# Substitutions in a minibinder designed against a Natrarchaeobius DUF7344 protein

The target is a DUF7344 domain-containing protein from Natrarchaeobius.

Target sequence: MNDRSVSVSELREADLDHSVEELLRLFSDPSVRATIRWLYERPDTTIDELASVIVAEQAADEATIATESEYERERIRLHHVVLPRLDDHDMITYEYDSGTVTETDIHEAIRSFLGVDTDERPS

Starting binder sequence: SRRRRELRRARRHLRILLYQVQELFRVLGRQEEGGPAYREILAFAREVLEEVREAYERVVALER

Co-folded model of the target and the binder:
């Protein structure tokens, strides 16, 4: 019934494939995934809280006792790498001076891909 | 001062350990009770809880 001609939506799907590749690269970073997961429950947080939570989660996963040195390293990495990348993708707003981190608009598809919205959020 | 810096570090470490316990119990809640993963995670959580107790006592000692 309908013609299979190329549409603007299909051209955007080709761009989406490229965008999906960039998102997969972004989500290969465990700190990126942990940040998105934390923001699902706490959409307003700080870099200090994120660094603490990420180190605690990593130590729990590795069955090691978390240390302050790991916190300091993670905070530096969040400041220079992780949070700027998420800000550049418009997923968060990172206020460098105050250290505040606010979830902006994380697409439902991203949350589903990371398994964040699987009945763990109250609603 | 050195003492004030030590206190800040001790309080931060205590906070991180508390997050670690919380994460361990979150993971534990997803495990089948009585399974080998459940027992291993629970045993480690008890180790971290002991570290929490020691970190708390260090904070209290520095506050005096």
């Amino acid at each position: 019934m309908n013609d299979r001609s190329v549409s603007v939506s299909e051209l955007r799907e080709a761009d989406l494939d490229h965008s999906v590749e960039e998102l997969l690269r972004l989500f290969s970073d465990p700190s990126v995934r942990a940040t998105i997961r934390w923001l699902y429950e706490r959409p307003d947080t700080t870099i200090d809280e994120l660094a603490s939570v990420i180190v605690a989660e990593q130590a729990a996963d590795e069955a090691t006792i978390a240390t302050e040195s790991e916190y300091e390293r993670e905070r530096i990495r969040l400041h220079h790498v992780v949070l700027p990348r998420l800000d550049d993708h418009d997923m968060i707003t990172y206020e460098y001076d105050s250290g505040t981190v606010t979830e902006t608009d994380i697409h439902e598809a991203i949350r589903s891909f990371l398994g964040v919205d699987t009945d763990e959020r109250p609603s | 001062s050195r003492r004030r810096r030590e206190l800040r570090r001790a309080r931060r470490h205590l906070r991180i350990l508390l997050y670690q316990v919380q994460e361990l119990f979150r993971v534990l809640g997803r495990q089948e009770e009585g399974g080998p993963a459940y027992r291993e995670i629970l045993a480690f959580a008890r180790e971290v809880l002991e570290e929490v107790r020691e970190a708390y006592e260090r904070v209290v000692a520095l506050e005096r």

All structures and outcomes described here are computed predictions, and none has been confirmed by experiment.

## 1. p.Val27Met/p.Pro36Glu

In the starting binder, neither Val27 on helix 1 nor Pro36 on helix 2 has a steady contact with the target. In the variant, predicted recognition of the target is better, and it becomes the incumbent, the design on which the next substitutions are made.

Met27 reaches target Ala60, and binder Arg12 gains a salt bridge to target Glu72, while Glu36 stays out of contact. The longer methionine probably extends the nonpolar interface, and replacing proline may steady helix 2, but the two effects cannot be separated.

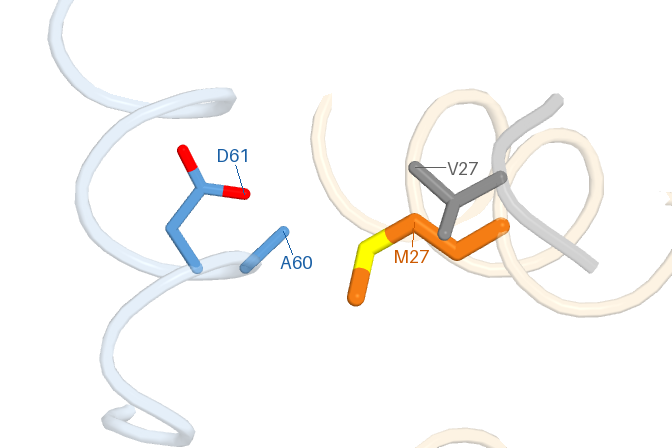
Binder p.Val27Met beside target Ala60 and Asp61, with the old side chain in gray, the new one in orange and target residues in blue. Each close-up shows one of several predicted models, with close polar atoms joined by dashes; the discussion ignores those that don't recur across predictions.

## 2. p.Gln20Asn

Binder Gln20, in the middle of helix 1, lies against target Ala56, Ala59 and Ala60 and hydrogen-bonds to the backbone of Thr64 and Ala66 in the adjoining loop. The predicted consequence for complex formation is a large loss, and the incumbent stays.

The variant cannot be placed reliably on the target. Asparagine keeps the amide but is one methylene shorter, which probably leaves it unable to span the alanines and reach the loop.

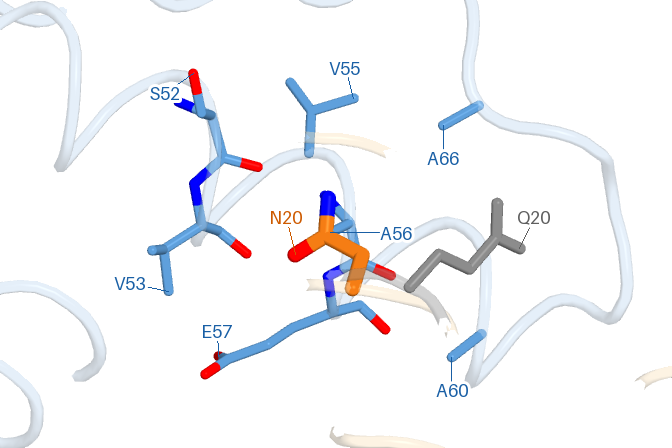
Binder p.Gln20Asn, overlaid on the incumbent's pose, near target Ala56, Ala60 and Ala66.

## 3. p.Phe44Asn

Phe44, on binder helix 2, rests against target loop residues Ala63, Thr64 and Ile65. With asparagine here, the binder's predicted hold on the target is stronger, and the substitution is carried forward.

Asn44 still touches target Ala63 and now hydrogen-bonds to the backbone of Ala63 and Thr64. The loop's available backbone groups appear to suit a small amide better than an aromatic ring, even at the cost of the Ile65 contact.

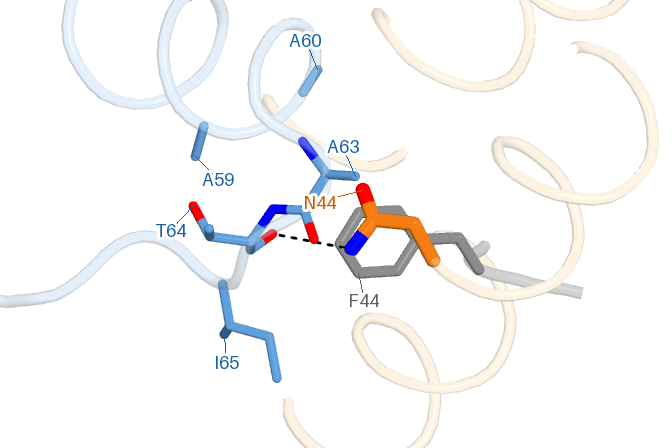
Binder p.Phe44Asn beside target Ala63, Thr64 and Ile65.

## 4. p.Gln20Glu

This substitution puts an acid of nearly the same shape in place of binder Gln20, which bridges the target's helical alanines and loop backbone. The modelled interface is plausibly far less stable, so the incumbent is retained.

No dependable binding arrangement emerges. Glutamate has the reach of glutamine but cannot donate a hydrogen bond to a backbone carbonyl, and it brings negative charge to an acidic target. Length alone appears insufficient at this position.

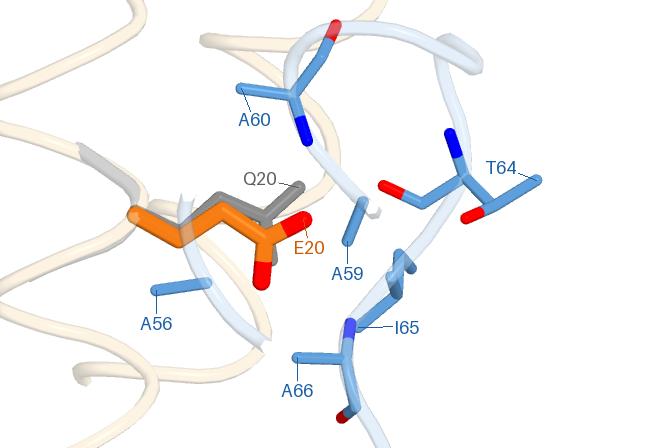
Binder p.Gln20Glu, overlaid on the incumbent's pose, with target Ala56, Ala59, Ala60, Thr64 and Ala66.

## 5. p.His13Tyr/p.Val21Ala

On binder helix 1, His13 hydrogen-bonds to the backbone of target Ala66 and touches Glu68, while Val21 has no steady target contact. Computed recognition of the target improves, and this variant becomes the incumbent, adding both substitutions to Met27, Glu36 and Asn44.

Tyr13 preserves the histidine's contacts and also lies against target Thr67. Its larger ring plausibly covers more of the loop. Ala21 makes no steady contact, but an indirect contribution through the binder's fold cannot be excluded.

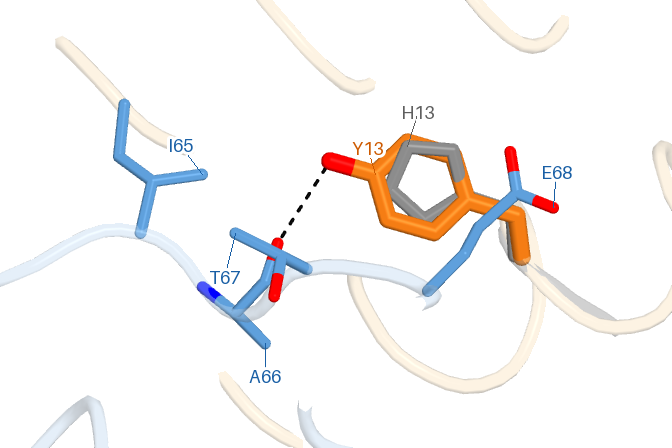
Binder p.His13Tyr beside target Ala66, Thr67 and Glu68.

## 6. p.Ile16Arg

Binder Ile16, on helix 1, sits against target Ser52 and Tyr71. The expected effect of arginine on complex formation is a large loss, and isoleucine is kept.

The position of the variant on the target is uncertain. The site seems to need a compact nonpolar side chain, and a long, charged one may be hard to bury there despite the target's overall acidity.

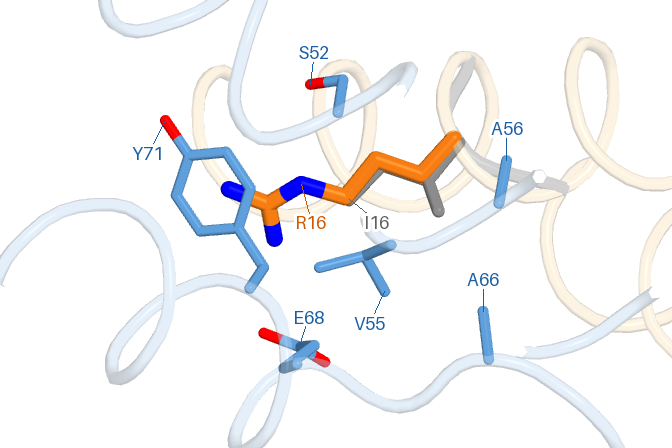
Binder p.Ile16Arg, overlaid on the incumbent's pose, near target Ser52, Ala56 and Tyr71.

## 7. p.Gln20Leu/p.Asn44Asp

Both binder amides engage the target loop: Gln20 bonds to the backbone of Thr64 and Ala66, while Asn44 bonds to that of Thr64 and touches Ala63. In this variant, the binder's modelled hold on the target is far weaker, and neither substitution is adopted.

The prediction yields no trustworthy complex. Leucine's side chain cannot form hydrogen bonds, and aspartate lacks asparagine's donor group, so either could loosen the attachment to the loop. Their separate costs are unknown.

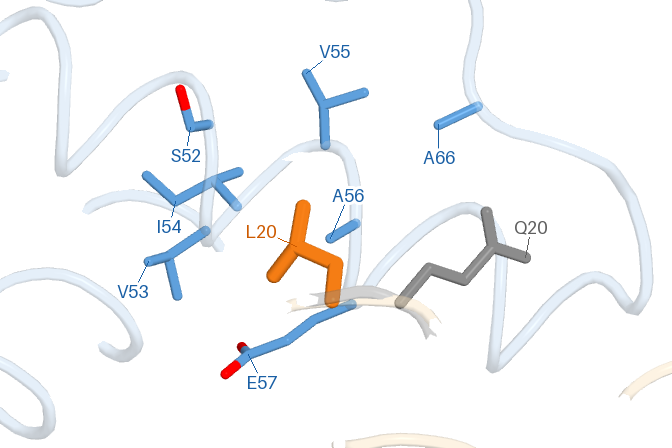
Binder p.Gln20Leu, overlaid on the incumbent's pose, near target Val53, Ala56 and Ala66.

## 8. p.Glu47Ile/p.Val48Asn

On binder helix 2, Glu47 grazes target Ile65, and Val48 has only marginal contact with Thr64 and Ile65. The predicted interface is plausibly much less stable, leaving the incumbent in place.

No well-defined complex is obtained, and such faint original contacts do not explain the result. One possibility is that polar Asn48 disturbs the packing between the binder's helices, although Ile47 may also contribute.

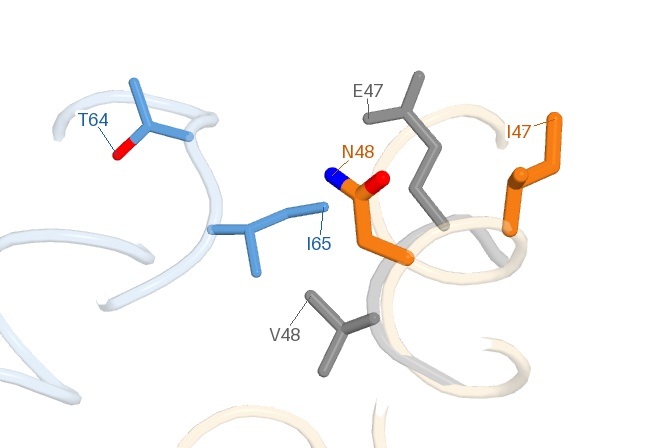
Binder p.Glu47Ile/p.Val48Asn, overlaid on the incumbent's pose, beside target Thr64 and Ile65.

## 9. p.Ile16Arg/p.Arg58Lys

Binder Ile16 contacts target Ser52 and Tyr71, whereas Arg58, near the end of binder helix 2, has no steady partner on the target. Predicted recognition is far poorer, and the incumbent is unchanged.

The binder again lacks a reliable placement. Since p.Ile16Arg alone has this effect in variant 6, it is the likely cause, and the conservative change at position 58 provides no evident rescue.

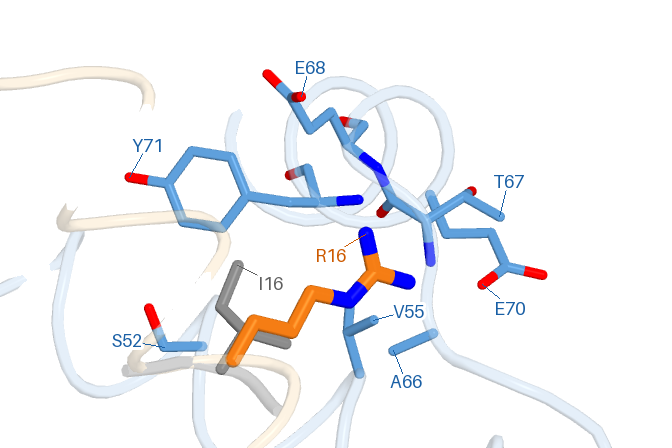
Binder p.Ile16Arg, overlaid on the incumbent's pose, among target Ser52, Val55, Glu68 and Tyr71.

## 10. p.Arg12Ile/p.Tyr19Met

On binder helix 1, Arg12 lies against target Tyr71, while Tyr19 contacts target Trp38, Ser52 and Val53 and hydrogen-bonds to Glu49. The computed consequence for complex formation is a loss, and the pair is not retained.

Ile12 keeps the contact with target Tyr71, and binder Ile16 gains one with Ala56. Met19 still touches target Ser52 and Val53 but loses Trp38 and the Glu49 hydrogen bond. The missing ring and hydroxyl may account for the decline, as may the loss of positive charge at position 12.

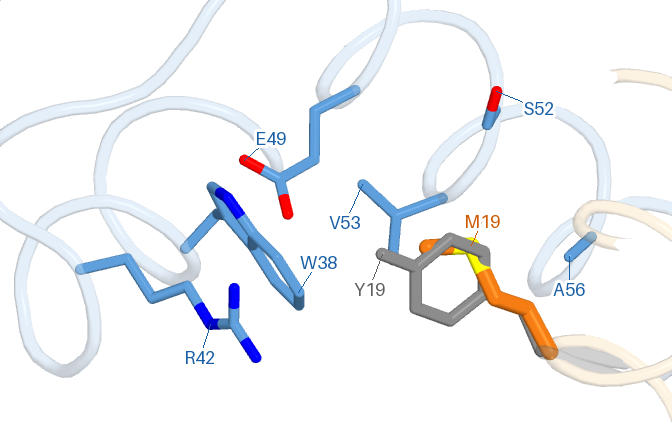
Binder p.Tyr19Met with target Trp38, Glu49, Ser52 and Val53.

## 11. p.Tyr13His/p.Met27His

Binder Tyr13 covers target Thr67 and Glu68 and bonds to the Ala66 backbone, while binder Met27 rests on target Ala60. With histidine at both positions, the binder's expected hold is much weaker, so tyrosine and methionine remain.

His13 keeps the hydrogen bond and the Glu68 contact but loses target Thr67, and His27 only brushes target Ala60 and Asp61. A new contact between binder Val48 and target Ile65 does not compensate. Reduced nonpolar coverage toward both ends of the interface is a plausible cause, though neither substitution is isolated.

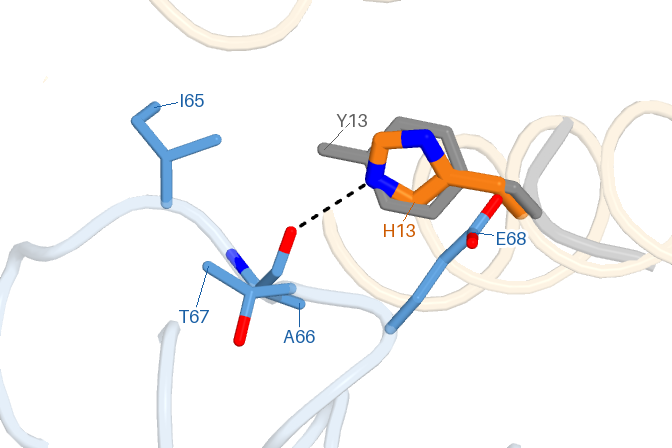
Binder p.Tyr13His beside target Ala66, Thr67 and Glu68.

## 12. p.Glu47Gly

Binder Glu47 makes only glancing contact with target Ile65. After its replacement by glycine, the modelled interface is plausibly about as stable as before, and the incumbent keeps its place.

Gly47 remains at the fringe of target Ile65, and binder Glu40 picks up a contact with target Ala63. The glutamate side chain at position 47 seems to contribute little, which suggests that its removal alone does not explain variant 8.

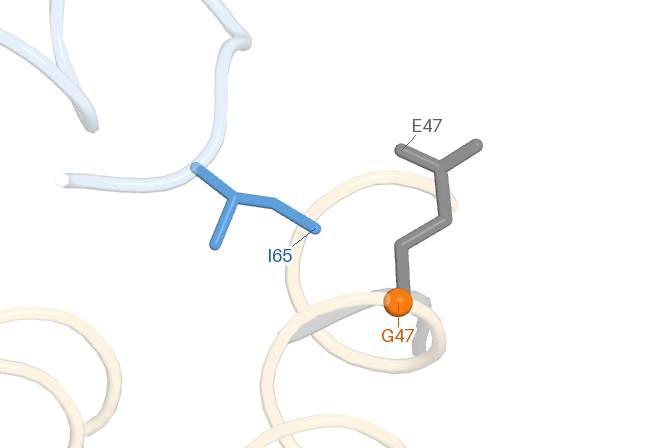
Binder p.Glu47Gly next to target Ile65.

## 13. p.Arg12Gln

In the incumbent, binder Arg12 lies against the ring of target Tyr71. With glutamine here, computed recognition of the target is poorer, and arginine is retained.

Gln12 also touches target Tyr71, so the contacts do not explain the difference. Both glutamine and the isoleucine of variant 10 remove a positive charge near target Glu68 and Glu72. Arg12 forms salt bridges with those residues in earlier designs, though not in the incumbent, so electrostatic attraction may matter.

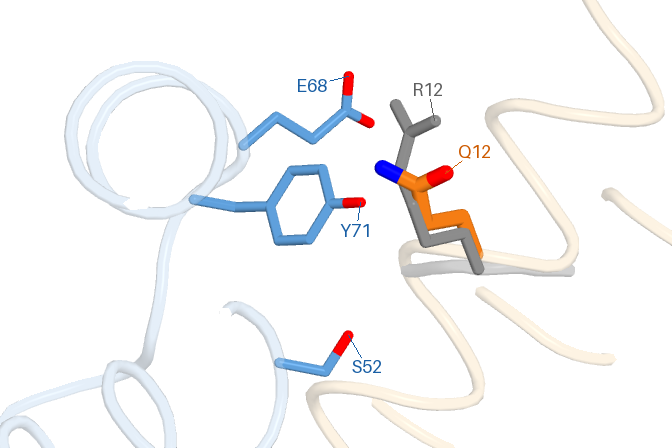
Binder p.Arg12Gln with target Ser52, Glu68 and Tyr71.

## 14. p.Ile16Val/p.Leu24Phe

On binder helix 1, Ile16 meets target Ser52 and Tyr71, and Leu24 meets target Ala60. The predicted effect on complex formation is a large loss, and the incumbent stands.

Val16 and Phe24 keep the same partners, but other contacts disappear. Binder Gln20 loses target Ala60, and binder Asn44 loses both Ala63 and its bond to the Thr64 backbone. The bulkier Phe24 may push this end of the interface apart, the smaller Val16 may fill its site less well, or both.

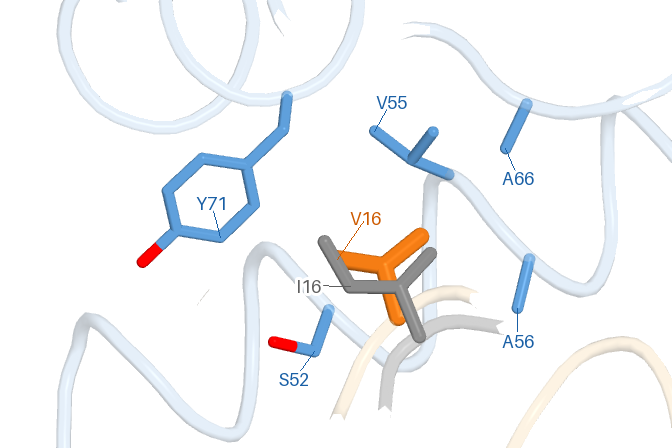
Binder p.Ile16Val among target Ser52, Val55, Ala56 and Tyr71.

## 15. p.Leu17Tyr/p.Glu51Met

Leu17, on binder helix 1, lightly touches target Ile65 and Ala66, while Glu51, on helix 2, lies against Ile65. The binder's computed hold on the target is far weaker, and neither substitution is carried forward.

Both new residues contact target Ile65, and Tyr17 hydrogen-bonds to the Ala66 backbone. However, the binder shifts: its Tyr13 and Gln20 lose their own bonds to that backbone, and Tyr13 leaves target Thr67, although Tyr19 gains packing against target Glu49. The new side chains may crowd the loop and displace more useful interactions than they add.

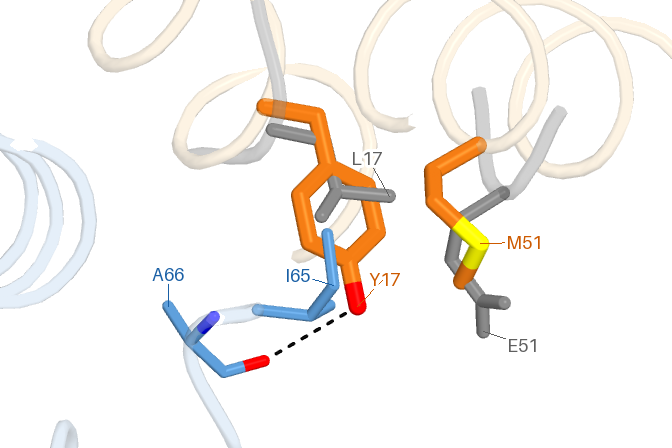
Binder p.Leu17Tyr/p.Glu51Met beside target Ile65 and Ala66.

## 16. p.Gln20Arg/p.Arg58Lys

Binder Gln20 links target Ala56, Ala59 and Ala60 to the loop backbone, while binder Arg58 has no steady target contact. The predicted interface is plausibly far less stable, and the incumbent is kept.

No credible binding geometry is found. Arginine can donate hydrogen bonds, but it is probably too long for this site and cannot accept them as glutamine does. Lys58 is never tested alone, but the sensitivity of position 20 in variants 2 and 4 makes Arg20 the likelier cause.

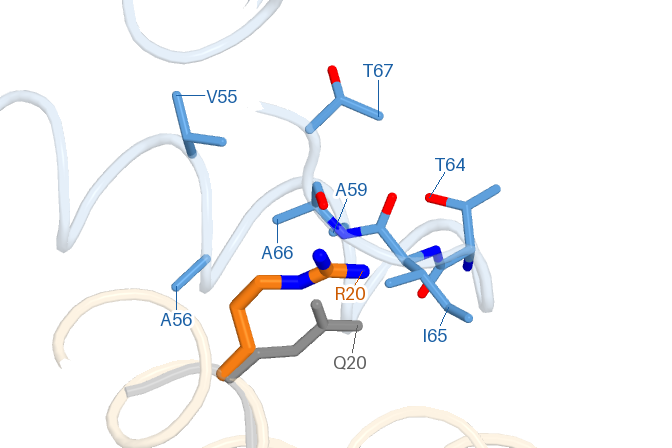
Binder p.Gln20Arg, overlaid on the incumbent's pose, with target Ala56, Ala59, Thr64 and Ala66.

## Final design and target preferences

The best design overall is variant 5, which differs from the start by p.His13Tyr/p.Val21Ala/p.Val27Met/p.Pro36Glu/p.Phe44Asn. It is predicted to bind far better than the starting design, and its interface is modelled with confidence.

Final binder sequence: SRRRRELRRARRYLRILLYQAQELFRMLGRQEEGGEAYREILANAREVLEEVREAYERVVALER

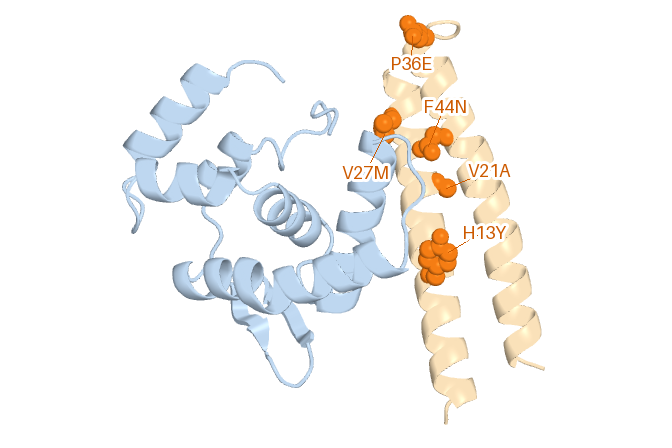
The final complex, with the target in pale blue, the binder in pale orange and side chains that differ from the start as orange spheres.

The predictions favor a binder that covers the target helix from Ser52 to Ala60 while hydrogen-bonding to the backbone of the Ala63 to Ala66 loop. Glutamine at binder position 20 does both, and every variant replacing it fares far worse. At binder position 44, a small amide facing the loop is preferred to phenylalanine.

Around these amides, the favored designs have compact, nonpolar Ile16 against target Ser52 and Tyr71, and Arg12 beside Tyr71 and its acidic neighbors. With less certainty, because the evidence comes from paired substitutions, they favor Tyr13 along target Ala66 to Glu68, Tyr19 between target Trp38 and Glu49, and aliphatic Leu24 and Met27 over target Ala60. The side chain of binder Glu47 appears dispensable.

The predictions argue against shortening or charging binder position 20, placing arginine at 16, or exchanging Arg12 for a neutral residue. They also suggest caution with added bulk at 17 or 24 and a polar residue at 48. Above all, they favor keeping the hydrogen bonds to the target loop intact over adding contacts that displace them.